Client: The target is an ester cyclase from a Chloroflexota bacterium: MTSAYRDSVERITKMFSTGDTSTAAAVLAPNYLDHQGLGEPVQGSGGFEDVVAAARRSYDELAVRIVDAVAEGDKIAVRLRWNGRRGGKAVVRETIDLLRLENGKVVEHWGSHLWTSEESAGGAPSQG

The starting nanobody, numbered sequentially along its chain, is: EVQLVESGGGLVQAGGSLRLSCVASGITISNDVLAWYRQPPGNERDWVATIYDTKTKYADSVKGRFTVSRDNAKNTLYLQMNSLEPEDTATYYCWDYWDYIWGQGTLVTVSS

Folding the sequences together gives this model.
């Protein structure tokens, strides 16, 4: 259970990290709903692809990985760490993300920003 | 440090137009996901429009009346609001999606 759900999230993080969303429909259900979206919910693998493209335009060298994961029932909660560059500066951020799975595919996502830290911020993370 | 500063709000008659501006510093708006939200008096903040790359998206309540755009040379996001109605009365905020940065808002009041 946890292993399969974690594998699904790792495939999602890999699509963000590489920009290759060609397998999005194999990971995400046709009725996938991302409540976070792009300021408004997005749907389907097409909506997901829009989110990946937006992230990768905003940050160079984007890499996303799972830091923590907890799964129960049909859901997995993950803490994600996002590393990238913006304007030549290293940027690190973390998010907390809840995903619901159905029949081996991700059907829903909720997410929230936790914190962001930039290179010129003196290295100490800011909690805000 | 990332900052967003809105301006251009004011009092306008129903059917009128306003153009809001959001000047950004500390980011390059051409590469980011930027949005407009509004908060009517006594209500929650509602999404209005998003611009990312060459794409724009709008809430159903504003489609055909509002246009989001940007001027990369001025690092400024715009919201052109036409055919305004009293229900558009709200404080309007610009927002940087990835950094979760909000401006301080600009008040738009539409009188009947």
């Amino acid at each position: 259970m946890t292993s399969a759900y974690r594998d699904s999230v790792e495939r999602i993080t890999k699509m963000f990290s590489t920009g290759d969303t060609s397998t999005a429909a194999a990971v995400l259900a046709p009725n996938y709903l991302d409540h976070q979206g792009l300021g408004e919910p997005v749907q389907g693998s097409g909506g997901f692809e829009d989110v990946v493209a937006a992230a990768r335009r905003s940050y160079d060298e984007l890499a996303v990985r799972i830091v923590d994961a907890v799964a129960e029932g049909d859901k997995i909660a993950v803490r994600l760490r996002w590393n990238g560059r913006r304007g030549g500066k290293a940027v690190v951020r973390e998010t907390i993300d809840l995903l619901r799975l159905e029949n081996g595919k991700v059907v829903e996502h909720w997410g929230s920003h936790l914190w962001t830290s930039e290179e010129s911020a003196g290295g100490a993370p800011s909690q805000g | 440090e990332v900052q967003l500063v809105e301006s251009g709000g004011g009092l306008v008659q129903a059917g009128g137009s306003l153009r809001l501006s959001c000047v950004a510093s500390g980011i390059t708006i051409s590469n980011d996901v930027l949005a407009w939200y509004r908060q009517p008096p006594g209500n929650e903040r509602d999404w209005v429009a998003t611009i990312y790359d060459t794409k724009t998206k709008y809430a159903d309540s504003v489609k055909g009346r509002f246009t989001v755009s940007r001027d990369n040379a001025k690092n400024t996001l715009y919201l052109q609001m036409n055919s305004l109605e009293p229900e558009d009365t709200a404080t309007y905020y610009c927002w940087d999606y990835w950094d979760y940065i909000w401006g301080q808002g600009t008040l738009v009041t539409v009188s009947s």

Consultant: All structures and binding outcomes here are computed predictions, not measurements.

Client: In the first trial, could D32P/D99E/Y100K cost the binder some grip?

Consultant: Yes, the predicted grip loosens sharply. Originally, binder D99 bonds to target Y59 and R86, and binder Y100 meets target Q36 and H113. The variant has no reliable modelled placement, and no single change can be blamed.

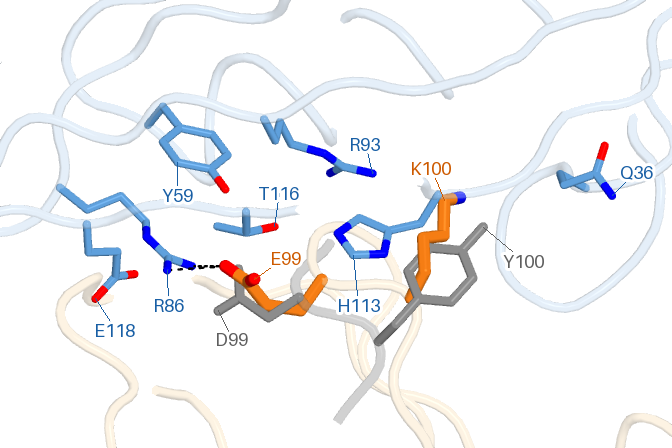
D99E/Y100K near target Q36, Y59, R86 and H113, with old side chains gray, new ones orange and target residues blue. Each close-up shows one of several predicted models, with close polar atoms joined by dashes; the text goes by what most predictions agree on, which may be fewer bonds.

Client: Suppose D99F were present. Would the binder be poorer?

Consultant: No, predictions rate it about as good. This CDR3 position trades its hydrogen bond and salt bridge for packing against target R86 and T116, which may compensate. D99 stays.

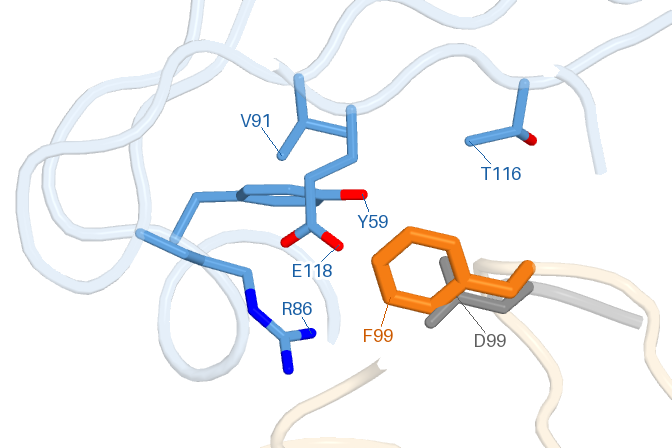
D99F near target Y59, R86 and T116.

Client: Should V33T be considered a downgrade?

Consultant: No, a predicted upgrade, and it enters the parent sequence. In CDR1, valine rests against target L38, while threonine only grazes it. Binder W98 gains packing with target W82, so the benefit may be indirect.

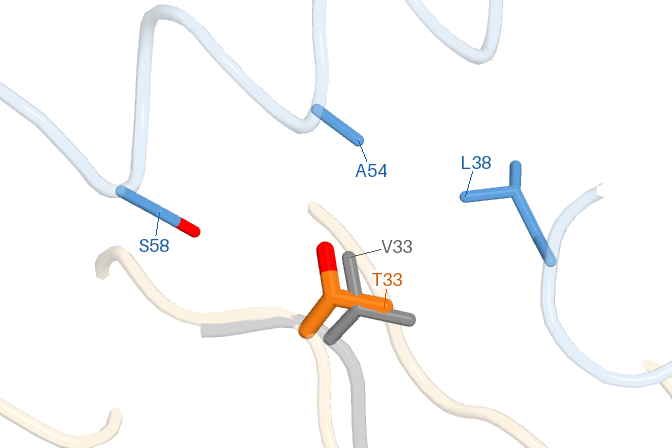
V33T near target L38, A54 and S58.

Client: Does D99S impair binding?

Consultant: Yes, predicted binding is impaired. Serine loses aspartate's bonds to target Y59 and R86 and its packing against T116. Unlike phenylalanine, it is probably too small to offer much in exchange.

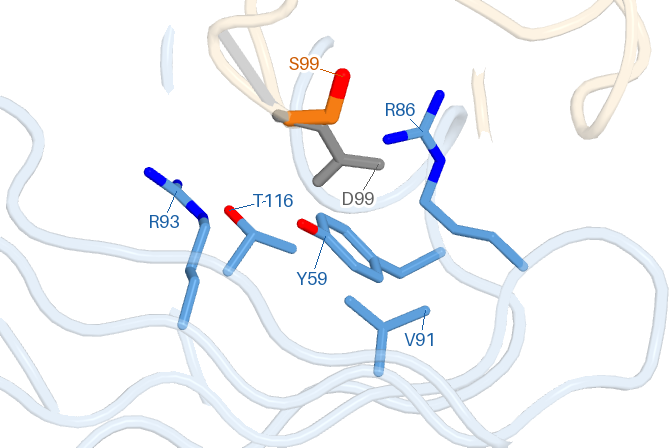
D99S near target Y59, R86 and T116.

Client: True or false: N31Y would outperform the parent sequence.

Consultant: False, they are predicted to tie. In CDR1, tyrosine leans on target R57, and a backbone hydrogen bond to target S58 exists either way, so the side chain may matter little.

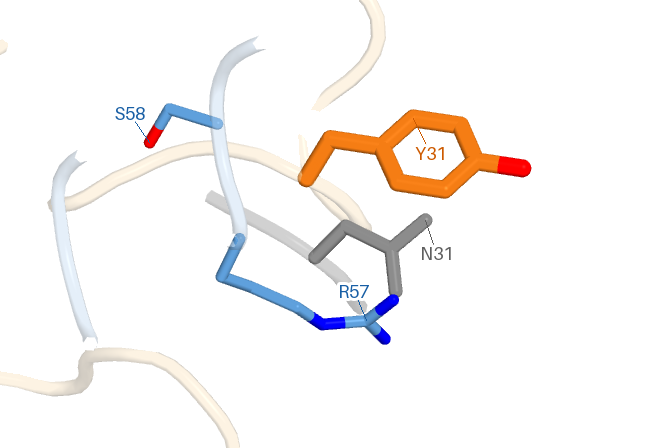
N31Y near target R57 and S58.

Client: Could Y100G loosen the grip?

Consultant: No, the modelled grip stays about the same. Packing against target H113 mostly disappears, while binder Y97 gains contact with target Q36. The ring at binder position 100 seems dispensable.

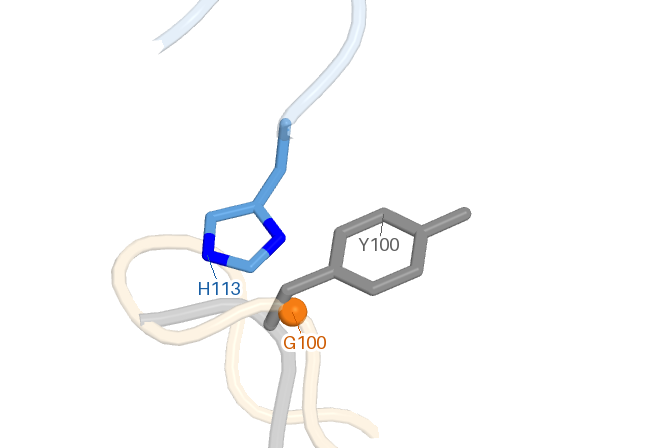
Y100G near target H113.

Client: Suppose we had Y100Q instead. Would that make a poorer binder?

Consultant: Yes, a poorer one by prediction. Glutamine still lies against target H113, though binder Y97 loses its packing with target G37. The contacts do not clearly explain why glycine fares better.

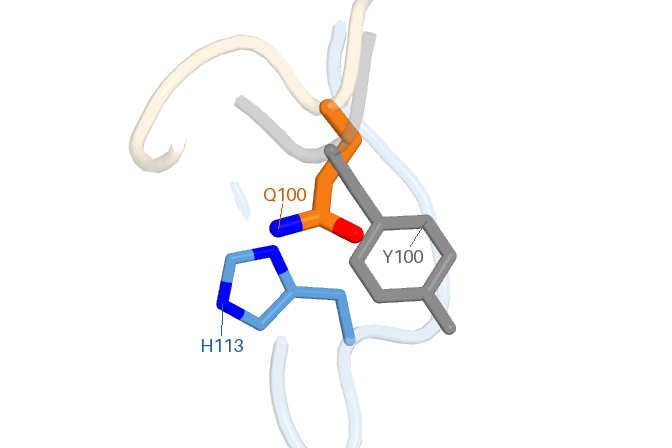
Y100Q near target H113.

Client: Is Y52W a downgrade from the parent sequence?

Consultant: No, it computes as a lateral move. Both rings at this CDR2 position cover target L38 and A54, suiting those nonpolar side chains. Tryptophan also reaches target D50, but binder W98 loses contact with target W82.

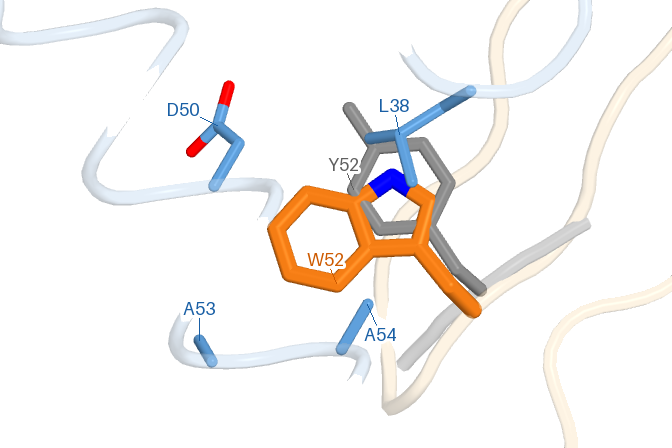
Y52W near target L38, D50 and A54.

Client: Does D32Y impair binding?

Consultant: No, predicted binding is left intact. In CDR1, a hydrogen bond to target S58 and a salt bridge to target R86 give way to packing against both, apparently an even trade. The parent sequence still carries only V33T.

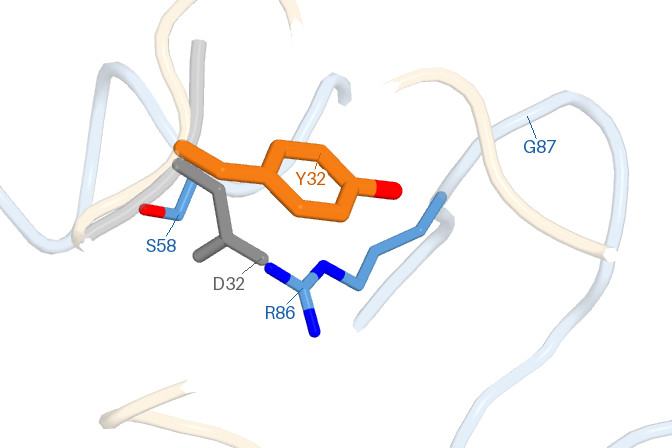
D32Y near target S58 and R86.

Client: True or false: Y97R would beat the parent sequence.

Consultant: True, by a large predicted margin, and it is carried forward. In CDR3, arginine keeps tyrosine's hydrogen bond to the target G37 backbone and adds packing and a hydrogen bond with target Q36. Its long reach and hydrogen-bond donors plausibly outweigh repulsion from nearby target R93.

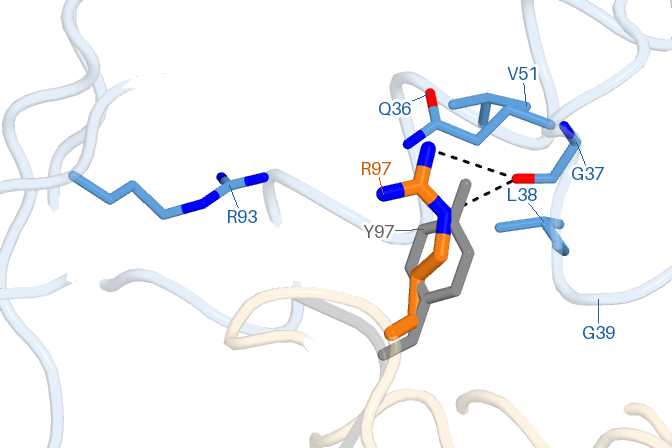
Y97R near target Q36, G37 and R93.

Client: Could Y100E cost some grip?

Consultant: No, the predicted grip tightens, and the change is kept. Glutamate preserves packing against target H113 and adds hydrogen bonds to that residue's backbone and to target Q36. Its carboxylate accepts hydrogen bonds well and may also balance the charge of binder R97.

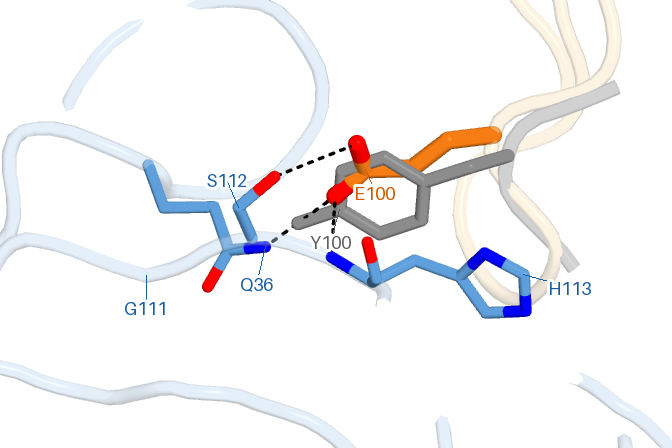
Y100E near target Q36, S112 and H113.

Client: Suppose Y52R were present. Would the binder be poorer?

Consultant: Yes, far poorer in the predictions. Tyrosine covers target L38, D50 and A54, whereas arginine yields no dependable bound arrangement. Since tryptophan is tolerated, this patch probably favors an aromatic ring.

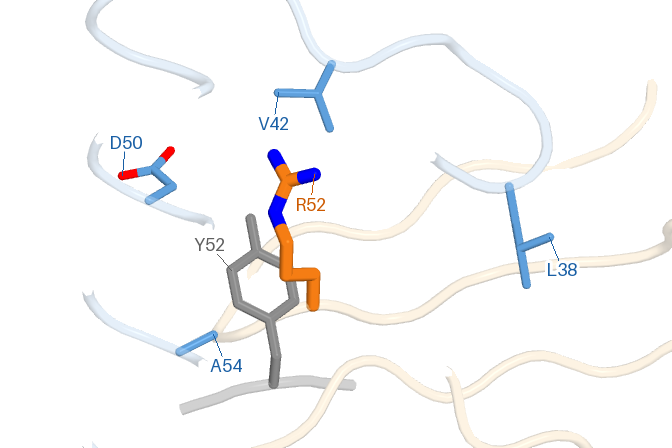
Y52R near target L38, D50 and A54.

Client: Should D32E/T33S/D53T count as a downgrade?

Consultant: Yes, a large predicted downgrade. Binder E32 gains bonds to target S58 and R86, but binder S33 loses packing against target L38, and binder T53 lacks aspartate's salt bridge to target R57. Hydrogen bonds from binder Y37 and T50 to the target G39 and L38 backbone also disappear. The trial cannot apportion blame.

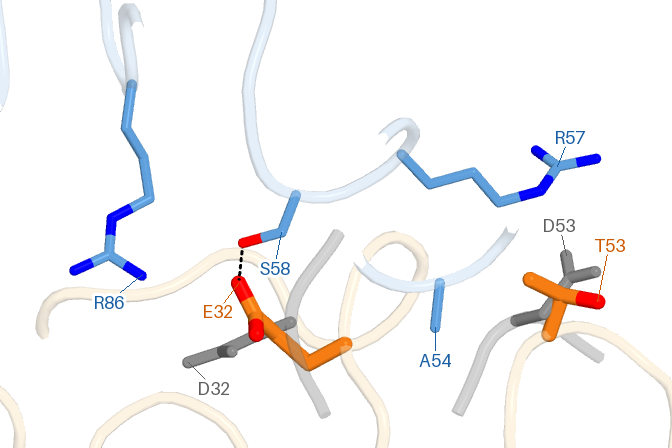
D32E/D53T near target R57, S58 and R86.

Client: Does N31W/W98I/E100L impair binding?

Consultant: Yes, predicted binding suffers badly. Binder position 31 loses its hydrogen bonds to target S58, and position 100 those to target Q36 and H113. Binder W98 spans target L38, A54, A55, S58, Y59 and R93, while the smaller isoleucine reaches only S58 and Y59. Any of these losses could contribute.

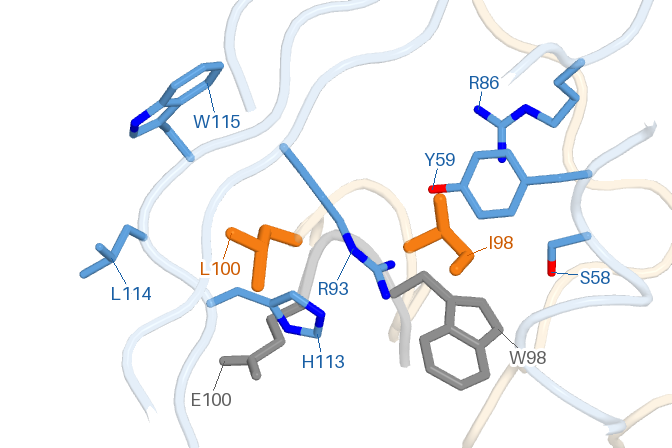
W98I/E100L near target S58, Y59, R93 and H113.

Client: True or false: S30P would outperform the parent sequence.

Consultant: False, a tie is expected. This CDR1 serine only brushes target R57, and proline makes no lasting contact, so little seems at stake. Serine stays.

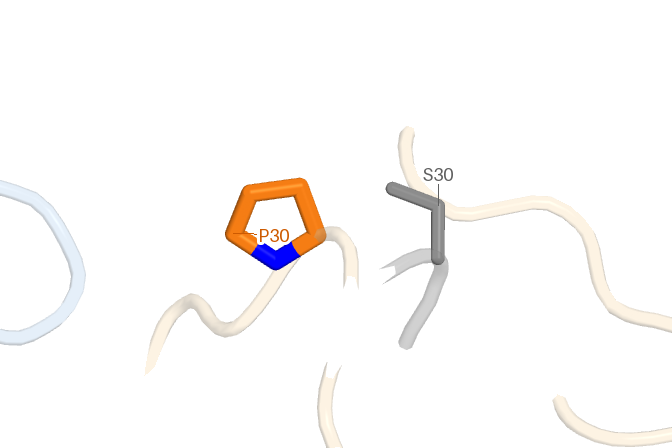
S30P, with no target residue close enough to draw.

Client: Could E100I weaken the grip?

Consultant: Yes, the modelled grip loosens. Isoleucine still touches target H113, but its nonpolar side chain cannot replace glutamate's hydrogen bonds. Binder D99 also loses its backbone bond to target H113.

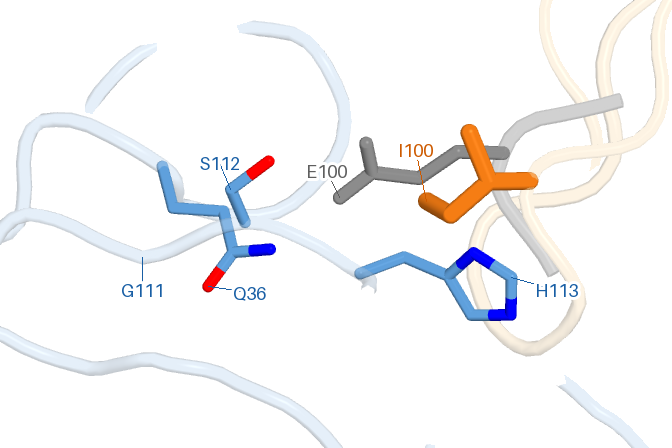
E100I near target Q36, S112 and H113.

Client: Suppose the binder carried S30E/R97Y/E100Q. Would it be poorer?

Consultant: Yes, it is predicted to be much poorer. Binder E30 finds no stable partner, positions 97 and 100 both lose hydrogen bonds to target Q36, and glutamine misses the target H113 backbone bond. Losing that network is a likely cause, though no change is isolated.

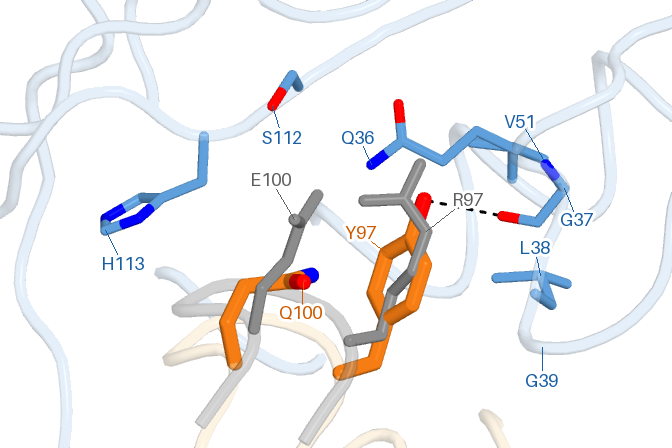
R97Y/E100Q near target Q36, G37 and H113.

Client: Would S30E/T54D/K57R be a downgrade?

Consultant: No, a predicted upgrade, and all three join the parent sequence. None of the old residues holds the target firmly. Now binder D54 in CDR2 forms a salt bridge with target R57, binder R57 skims target E40, P41 and V42, and binder E30 makes no steady contact. The bridge may explain the gain, but D54 is not tested alone.

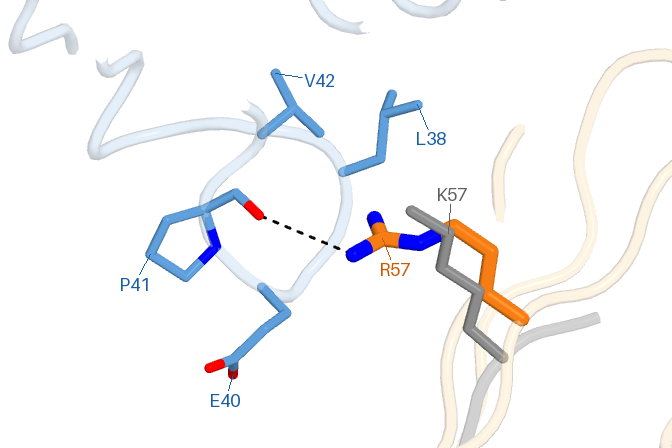
Binder K57R near target E40, P41 and V42.

Client: Does R97I impair binding?

Consultant: Yes, predicted binding falls steeply. Isoleucine rests against target L38 but loses arginine's hydrogen bonds to target Q36 and G37. Binder E100 also lets go of target Q36, and binder W95 of target G39, suggesting that arginine supports its neighbors.

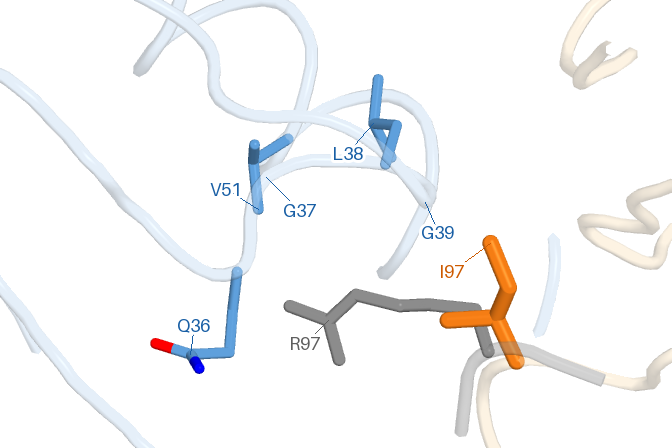
R97I near target Q36, G37 and L38.

Client: Which design is best overall?

Consultant: The one carrying S30E/V33T/T54D/K57R/Y97R/Y100E, predicted to bind far better than the start, with a confidently modelled interface: EVQLVESGGGLVQAGGSLRLSCVASGITIENDTLAWYRQPPGNERDWVATIYDDKTRYADSVKGRFTVSRDNAKNTLYLQMNSLEPEDTATYYCWDRWDEIWGQGTLVTVSS

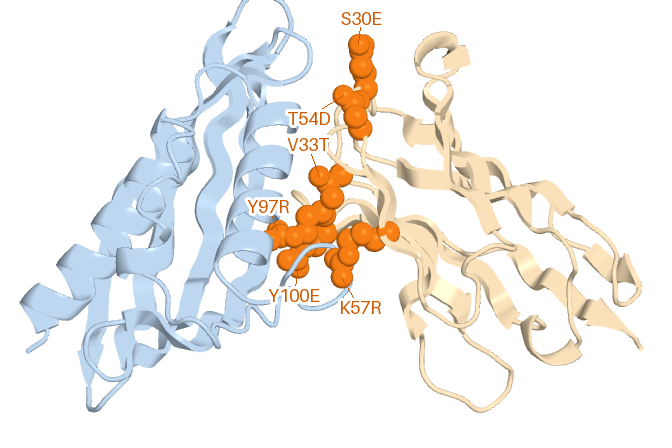
The final complex, with the target pale blue, the binder pale orange and side chains differing from the start as orange spheres.

Client: What does this target want from a binder?

Consultant: The predictions favor a CDR3 that hydrogen-bonds to target Q36 and the backbone of target G37 and H113, through arginine at binder 97 and glutamate at 100. Between them, binder W98 spreads over the target surface around A54 and Y59, although it is never changed alone. Binder 99 does well with aspartate or phenylalanine against target R86.

Elsewhere, they favor threonine at binder 33, an aromatic ring at 52 over target L38 and A54, and possibly acidic CDR2 residues facing target R57. Binder Y37, W47, T50 and W95 hold the target loop from L38 to E40, while binder positions 30 to 32 each tolerate a substitution.

They argue against isoleucine at binder 97 or 100, glutamine at 100, serine at 99 and arginine at 52. Around target Q36 especially, nonpolar packing appears a poor substitute for well-placed hydrogen bonds.